# Pairing with an exposed strand: edits to a minibinder for a DUF4440 domain protein

The target, a DUF4440 domain-containing protein from a Candidatus Competibacteraceae bacterium, presents a mixed surface. One strand offers backbone groups that want hydrogen-bonding partners. Around it, greasy and aromatic side chains sit close to charged and polar ones. A binder has to pair with the strand, cover the nonpolar patches, and avoid burying a charge beside its like.

The starting minibinder addresses this with its first strand, which lies along the target strand, and its second helix, which covers the neighboring nonpolar surface. Each variant below is compared with the parent, meaning the best design up to that point. Structures and binding outcomes alike are model predictions, and experiments might show something different.

Target sequence: MLALAGHGVWAADQIPVPAASSQAPSPKVVGSTADEALLKERVLARWQALIDRKFDAIYQFETPAYRAIYTPSQVRSQNSGQLEWRMVTVKKIDYDGSDVARIQLEVAYRYADPGSGGQPFDMKQTVREIWLRKDGQWWHQQS

Starting binder sequence: QKLRKKFHIEIQSEEKDGKIIYHVTIRVNDKVYEFSFSFDKDGKVKVHKKPEDKKAKKLVKIVAKIVKFNKNPKRFFIILLELLKLLQ

Predicted structure:
């Protein structure tokens, strides 16, 4: 689910996403206002796909190294569980050098099993993700 | 509203002195459990703030499992059910 490994996400089956700016707008700049805004936008876009249950859409946010090995359907199958993601907030970003960002998120979700008969659980949890800069773009690192 | 228990579970974490400390708040209707813990280098649970409940040891243990097994949806669900049973 959360924190330790950040591996609870699914990808959508989509035709190529409009190019994330893979050209290098700033290969060395870390933490600038513009760079951080781009990072936040991609982090939130990936989570919005999870909230919208468009699990195949998260594939395009994964690192190129991951995508060279794994397929969109493999990512999709890992994320199609019964959790209902409801809200995400970026709480903190810590940079580790120029190419690593450690993201602290607060995520709200519910267990969406109708068979549980109305035992509503509301969960809120800190999620930690690692994002890597490569070739001028920020990518989510699968754990 | 009839009798169904509403569970609100909040697991927040912070990094302090190179380790992660988990701060847990569980609300079951009007009852609140609060505690915090971390994992030592051997993976054992170290309690920093005990819940005010007779079942303190079991509560911390079950939530620590939730944190450890969050990548396995089937196992996560089973552990959640254990927690709910304990809170009954």
């Amino acid at each position: 689910m959360l924190a330790l490994a950040g591996h609870g996400v699914w990808a959508a089956d989509q035709i190529p996403v409009p190019a994330a700016s893979s050209q290098a707008p700033s290969p060395k700049v870390v933490g600038s206002t513009a760079d951080e805004a781009l990072l936040k936008e991609r982090v939130l876009a990936r989570w919005q796909a999870l909230i919208d249950r468009k699990f195949d859409a998260i594939y395009q946010f994964e690192t190129p190294a991951y995508r060279a090995i794994y397929t969109p359907s493999q990512v999709r199958s890992q994320n199609s569980g019964q959790l209902e993601w409801r809200m995400v907030t970026v709480k903190k970003i810590d940079y580790d050098g120029s190419d690593v960002a450690r993201i602290q998120l607060e995520v709200a979700y519910r267990y969406a099993d109708p068979g549980s008969g109305g035992q509503p659980f509301d969960m809120k949890q800190t999620v930690r993700e690692i994002w890597l800069r490569k070739d001028g773009q920020w990518w989510h690192q699968q754990s | 509203q009839k009798l169904r228990k509403k569970f609100h579970i909040e697991i927040q974490s912070e990094e302090k002195d190179g380790k992660i400390i988990y701060h847990v708040t569980i609300r079951v209707n009007d009852k609140v459990y609060e505690f915090s813990f971390s994992f030592d280098k051997d993976g054992k649970v170290k309690v920093h703030k005990k819940p005010e409940d007779k079942k303190a040891k079991k509560l911390v243990k079950i939530v620590a499992k939730i944190v450890k097994f969050n990548k396995n949806p089937k196992r996560f669900f089973i552990i959640l059910l254990e927690l709910l049973k304990l809170l009954q």

In the starting model, binder Phe7, Ile9 and Ile11 paired through their backbones with target residues 120 to 126. Binder Phe76, Phe77, Leu80 and Leu84, on helix 2, covered target Leu83, Tyr111, Phe121 and Met123.

## Lys5→Met and Glu14→Ser

The predicted consequence of Lys5→Met with Glu14→Ser was far weaker binding, so the parent stayed. Lys5, in the loop before strand 1, had only grazed target Gln119 and Pro120. Glu14, late in strand 1, had lightly touched target Arg128. The variant had no reliable modelled placement, and such slight contacts do not explain so large a loss.

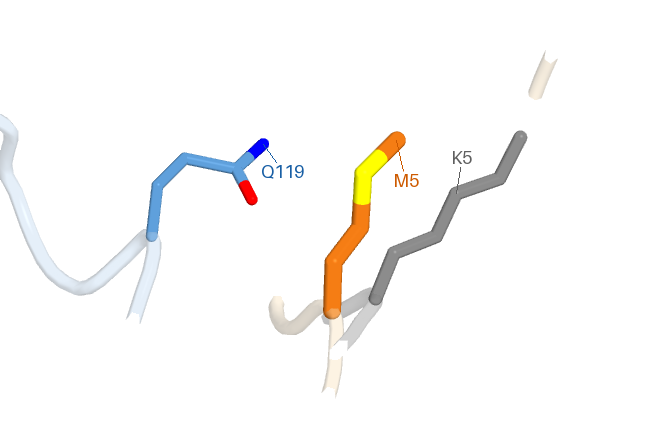
Lys5→Met near target Gln119, with the variant laid onto the parent's pose; the old side chain is gray, the new one orange and the target blue. The close-ups each come from a single predicted structure, whose polar contacts are dashed; the text goes by what most predictions agree on, which may be fewer bonds.

## Arg4→Ser

Introducing Arg4→Ser was predicted to leave binding about intact, and the parent was kept. Arg4, in the loop before strand 1, had made slight contact with target Gly117 and Gly118; Ser4 made equally slight contact with Gln119. The long, charged side chain was probably contributing little here.

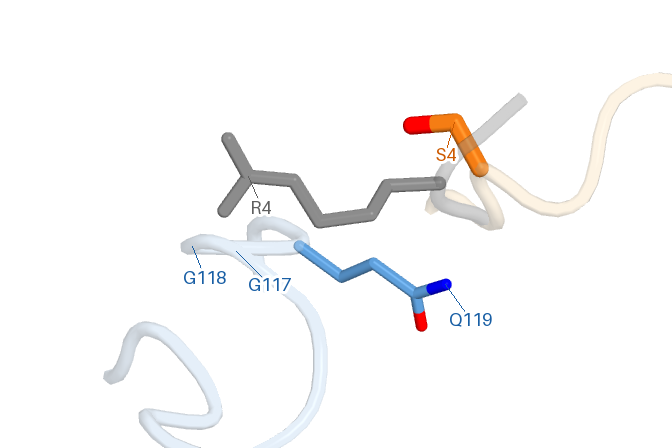
Arg4→Ser beside target Gly117, Gly118 and Gln119.

## Ile11→Thr and Ser13→Asn

It is Ile11→Thr and Ser13→Asn, both in strand 1, whose consequences are reported here: predicted binding worsened by a wide margin, and the pair was dropped. Ile11 had lain against target Gln125 while its backbone bonded with Lys124 and Thr126. Ser13 had hydrogen-bonded to Arg128, with further backbone bonds to Thr126 and Arg128. No trustworthy pose emerged for the variant. Threonine is more polar than isoleucine, which may have suited position 11 less well, but the pair cannot be separated.

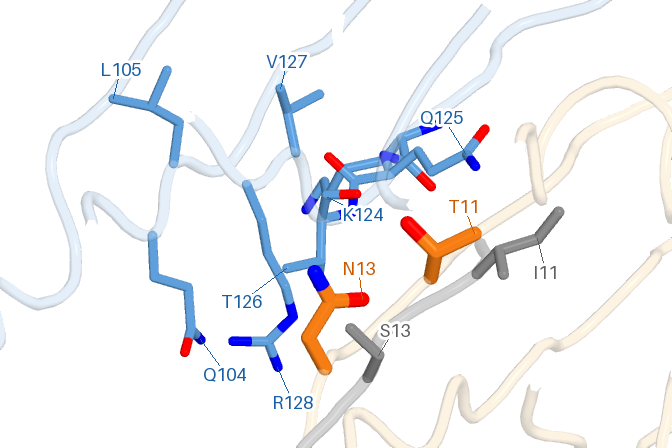
Ile11→Thr and Ser13→Asn near target Gln104, Leu105 and Lys124 through Arg128, with the variant laid onto the parent's pose.

## Arg4→Asn and Phe7→Leu

Arg4→Asn with Phe7→Leu likely made the binder neither tighter nor looser than the parent, which remained in place. Asn4 lost the light touch on target Gly117 and Gly118. In strand 1, Leu7 still covered target Phe121 and kept its backbone pairing with Asp122, though not with Pro120. Leucine is also nonpolar, which may be why it could stand in for phenylalanine against Phe121.

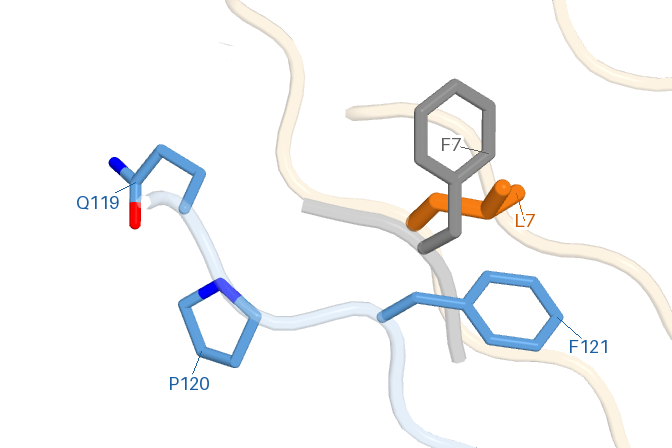
Phe7→Leu beside target Gln119, Pro120 and Phe121.

## Asn70→Gln and Lys71→Asp

Asn70→Gln and Lys71→Asp yielded a binder predicted to grip the target more firmly than the parent, and both edits were carried forward. They sit in the loop leading into helix 2. Asn70 had paired through its backbone with target Met1, whereas Gln70 hydrogen-bonded to Gln125. Lys71 had rested on target His7, whereas Asp71 hydrogen-bonded to Ser143. Binder Glu10 also no longer sat close to the like-charged Glu106. The new polar partners may have helped, but the gain belongs to the pair.

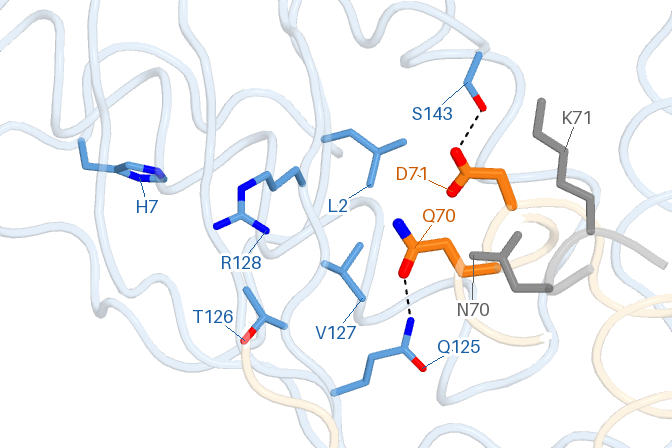
Asn70→Gln and Lys71→Asp near target Leu2, His7, Gln125 through Arg128, and Ser143.

## His8→Tyr and Ser13→Glu

Curator note: with His8→Tyr and Ser13→Glu in place, the binder plausibly bound the target far worse, and the parent was retained. Both positions are in strand 1. His8 had only brushed target Asp122, while Ser13 had hydrogen-bonded to Arg128 and made a backbone bond to Thr126. The variant lacked a dependable pose. Opposite charges might have been expected to favor Glu13 near Arg128, so charge does not account for the result. Glutamate's greater bulk may have been a problem.

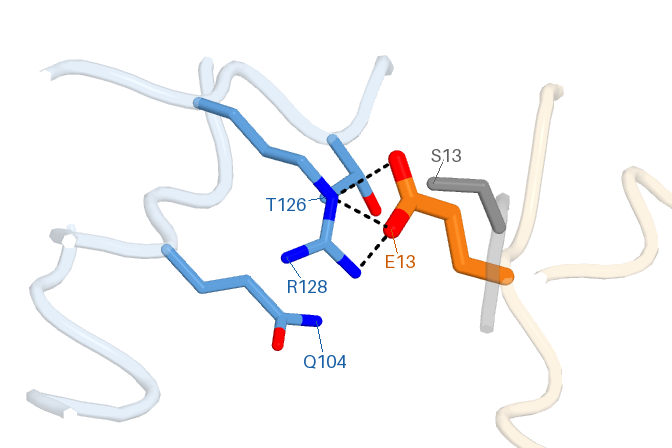
Ser13→Glu near target Gln104, Thr126 and Arg128.

## Arg4→Tyr and Glu14→Gln

The predicted consequence of Arg4→Tyr with Glu14→Gln was essentially preserved binding; neither edit was adopted. Tyr4 had no lasting contact in place of Arg4's faint one with target Gln119. Gln14 touched Arg128 as lightly as Glu14 had. Elsewhere, Ser13 gained a backbone bond to Arg128 and Leu80 met Met123, while Pro73 lost its contact with target Asn79. These small exchanges fit a near-neutral outcome.

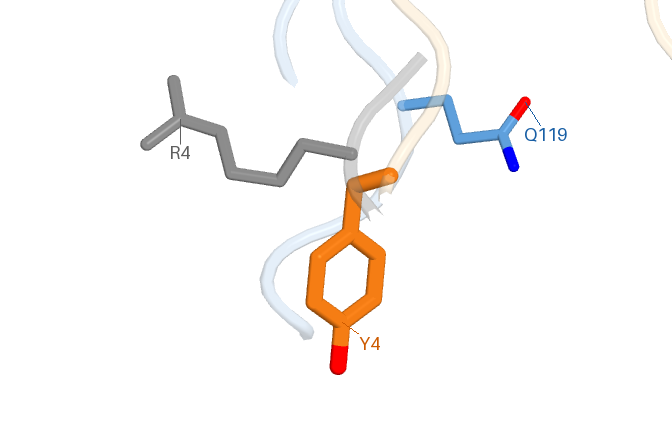
Arg4→Tyr near target Gln119.

## Ile9→Trp and Phe76→Trp

Introducing Ile9→Trp and Phe76→Trp was predicted to lower binding greatly, so the parent stood. In strand 1, Trp9 gained contact with target Tyr109, including a hydrogen bond, and stayed against Met123. It kept backbone pairing with Lys124 but lost it with Asp122. On helix 2, Trp76 still met Tyr109 and added Trp85 and Gln125, but gave up Leu83 and Met123. Leu80 also lost Phe121. The bulk of two tryptophans may have disturbed the fit, although the new contacts alone would not have foretold so large a drop.

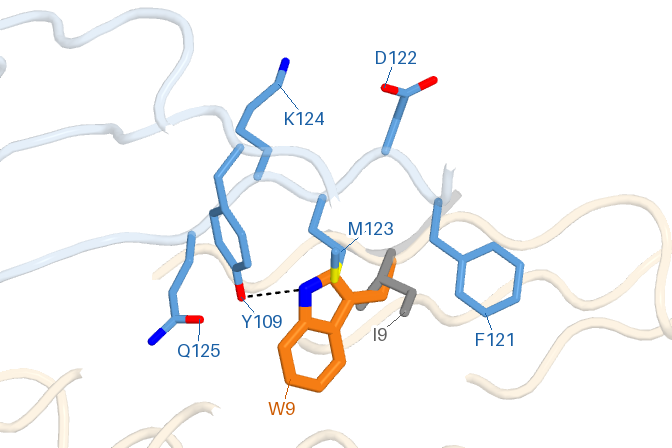
Ile9→Trp near target Tyr109 and Phe121 through Gln125.

## Ile11→Tyr and Val67→Gln

It is Ile11→Tyr and Val67→Gln whose consequences are reported here: predicted binding became far worse, and the parent was unchanged. Ile11, in strand 1, had covered target Met123 and Gln125 while its backbone paired with Lys124 and Thr126. Val67, on helix 1, had merely brushed Gln125. The variant's placement could not be trusted. Like threonine, tyrosine brings a polar hydroxyl to position 11, which may again have suited it poorly, but Val67→Gln could have contributed.

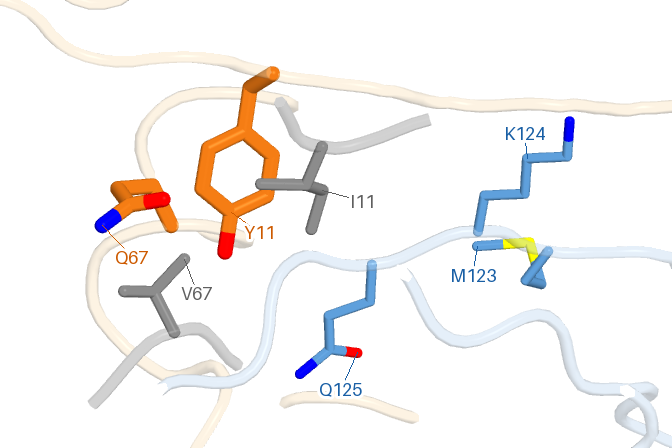
Ile11→Tyr and Val67→Gln near target Met123, Lys124 and Gln125.

## Gln12→Leu and Pro73→Leu

Gln12→Leu with Pro73→Leu likely made a tighter binder than the parent, and the pair became part of the new parent. In strand 1, Gln12 had hydrogen-bonded to target Glu106 and Thr126; Leu12 instead lay across Glu106, Lys124 and Gln125. On helix 2, Pro73 had covered Asn79 and Trp85, while Leu73 lightly touched Leu83 and Tyr111. The whole pose shifted: Ile9 and Phe77 both gained Phe121, while Asp71 lost its bond to Ser143. Added nonpolar contact may have outweighed the lost polar bonds, though neither edit can be credited alone.

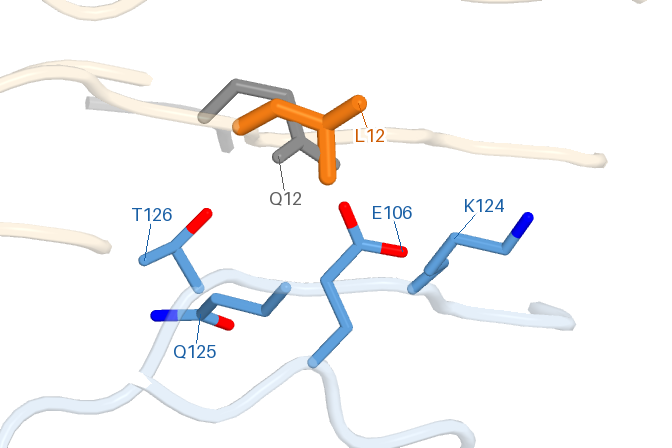
Gln12→Leu near target Glu106, Lys124, Gln125 and Thr126.

## Leu12→Glu and Phe77→Tyr

Leu12→Glu and Phe77→Tyr yielded a binder predicted to grip the target less firmly than the parent, so neither edit was kept. Glu12 gave up Leu12's broad contact for a faint touch on target Thr126. On helix 2, Tyr77 hydrogen-bonded to the backbone of Gln82 and met Leu83, but lost Phe121 and Met123. The pose moved as well. Negative charge near target Glu106 may have been unfavorable at position 12, but the loss is shared with Phe77→Tyr.

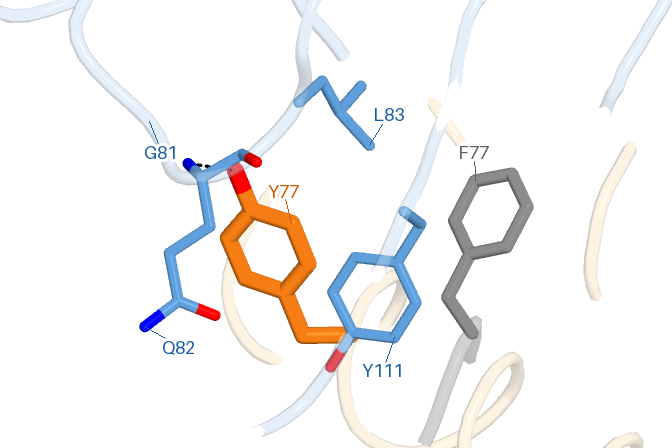
Phe77→Tyr near target Gly81, Gln82, Leu83 and Tyr111, with the parent laid onto the variant's pose.

## Phe7→Tyr and His8→Tyr

Curator note: with Phe7→Tyr and His8→Tyr in place, the binder plausibly bound the target about the same, and the parent was kept. Tyr7 held the same contacts as Phe7, lying against target Gln119 and Phe121 and pairing through its backbone with Asp122. Tyr8 rested on Asp122, as His8 had. The aromatic character shared by old and new side chains probably explains the close match.

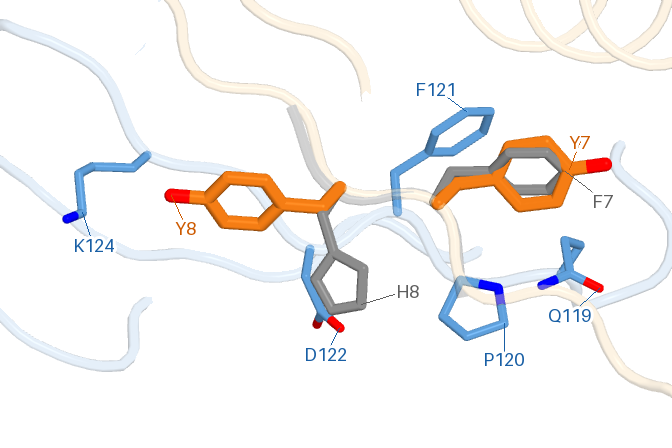
Phe7→Tyr and His8→Tyr near target Gln119 through Asp122, and Lys124.

## Ile66→Phe

The predicted consequence of Ile66→Phe was strengthened binding, and the edit was carried forward. Ile66, on helix 1, had no lasting contact with the target. Phe66 lightly touched target Tyr109 and Gln125, while binder Glu10 lost its salt bridge with Lys124. As the only edit, Ile66→Phe accounts for the predicted gain, but these contacts explain it only in part. The larger aromatic surface near Tyr109 may have helped.

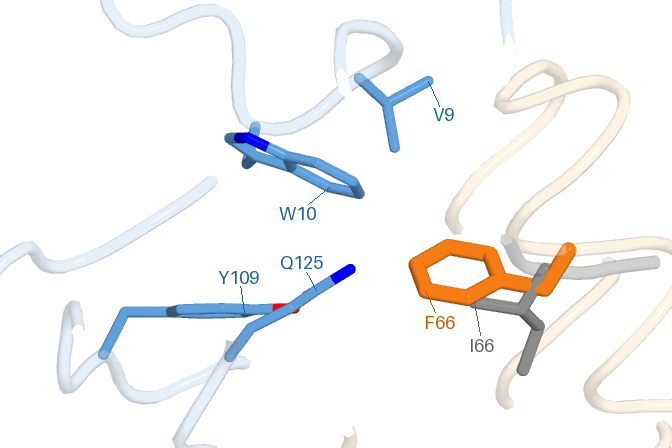
Ile66→Phe near target Val9, Trp10, Tyr109 and Gln125, with the parent laid onto the variant's pose.

## Ser13→Arg and Val67→Phe

Introducing Ser13→Arg and Val67→Phe was predicted to lower binding sharply, and the parent held its place. Ser13 had hydrogen-bonded to target Arg128 and made backbone bonds to Thr126 and Arg128. Val67, on helix 1, had no stable contact. The model could not settle on a pose for the variant. Arginine, like the asparagine and glutamate tried earlier, is bulkier than serine, so crowding at position 13 is a plausible cause, with Val67→Phe as a possible contributor.

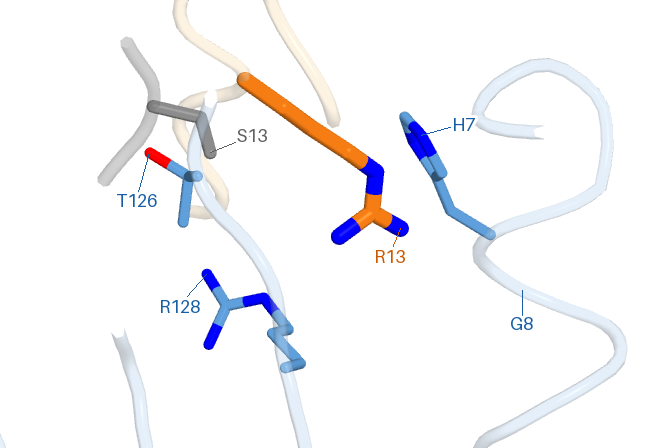
Ser13→Arg near target His7, Gly8, Thr126 and Arg128.

## Phe7→Tyr and Glu10→Met

It is Phe7→Tyr and Glu10→Met, both in strand 1, whose consequences are reported here: predicted binding held at about the same level, and the parent was not replaced. Tyr7 again kept Phe7's contacts with target Gln119, Phe121 and Asp122. Met10 lay against Lys124 much as Glu10 had, and binder Ile20 gained contact with Arg128. The charge at position 10 was apparently not essential to that contact.

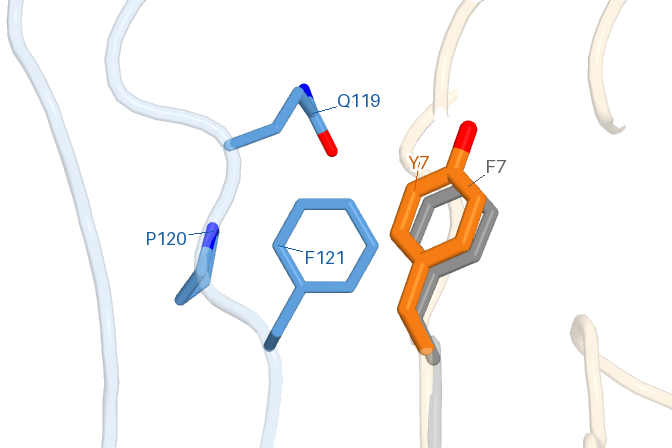
Phe7→Tyr near target Gln119, Pro120 and Phe121.

## Phe7→Tyr

Phe7→Tyr alone likely made the binder neither tighter nor looser than the parent, which was left as it was. The contacts with target Gln119 and Phe121 and the backbone pairing with Asp122 all persisted. The added hydroxyl gained no new partner at this position, which fits the unchanged prediction.

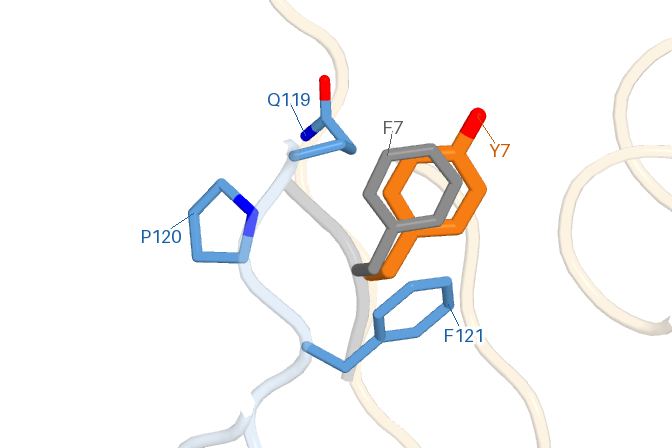
Phe7→Tyr, made alone, near target Gln119, Pro120 and Phe121.

## The best design and what this target wants

The best design combined Asn70→Gln, Lys71→Asp, Gln12→Leu, Pro73→Leu and Ile66→Phe. It was predicted to bind far better than the starting binder, with a confidently modelled interface.

Final binder sequence: QKLRKKFHIEILSEEKDGKIIYHVTIRVNDKVYEFSFSFDKDGKVKVHKKPEDKKAKKLVKIVAKFVKFQDNLKRFFIILLELLKLLQ

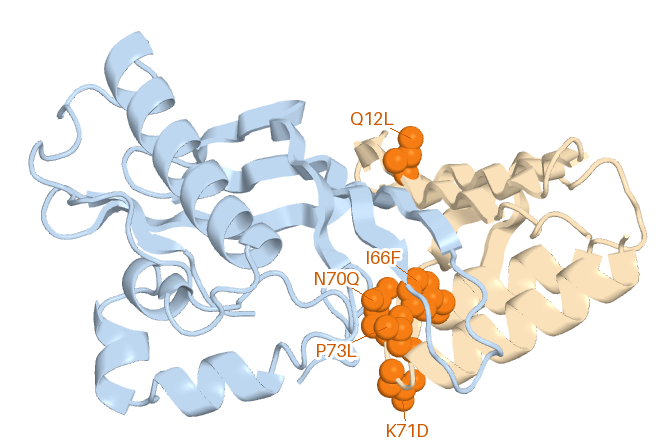
The whole final complex, with the target pale blue, the binder pale orange and the side chains that differ from the start shown as orange spheres.

The predictions favor a binder whose first strand pairs with target residues 122 to 128. Ile9 and Ile11 contribute backbone bonds, and isoleucine is the safe choice at both. Threonine and tyrosine at 11, and tryptophan at 9, appeared only in variants that fell far behind, each alongside a second edit. Position 13 seems to want small serine beside target Arg128: asparagine, glutamate and arginine all accompanied large losses, again never alone.

Position 12 appears to favor a nonpolar side chain across target Glu106, Lys124 and Gln125, and glutamate there is best avoided. On helix 2, Phe77, Leu80 and Leu81 cover target Phe121, with Phe77 also reaching Tyr111 and Met123. Leu73 meets Leu83 and Tyr111, while Lys74 forms a salt bridge with Asp113. Replacing Phe76 with tryptophan or Phe77 with tyrosine carries predicted risk, though neither was tested alone. Phenylalanine at 66 has the clearest individual support.

Some positions are forgiving. Position 4 tolerated several side chains, position 7 accepted leucine or tyrosine, and tyrosine at 8 and methionine at 10 changed little in the company they were tried in. Gln70 and Asp71 are worth keeping as a pair, since their separate contributions are unknown. Lys5 and Val67 remain unresolved, because every edit there came with another and ended in a large predicted loss.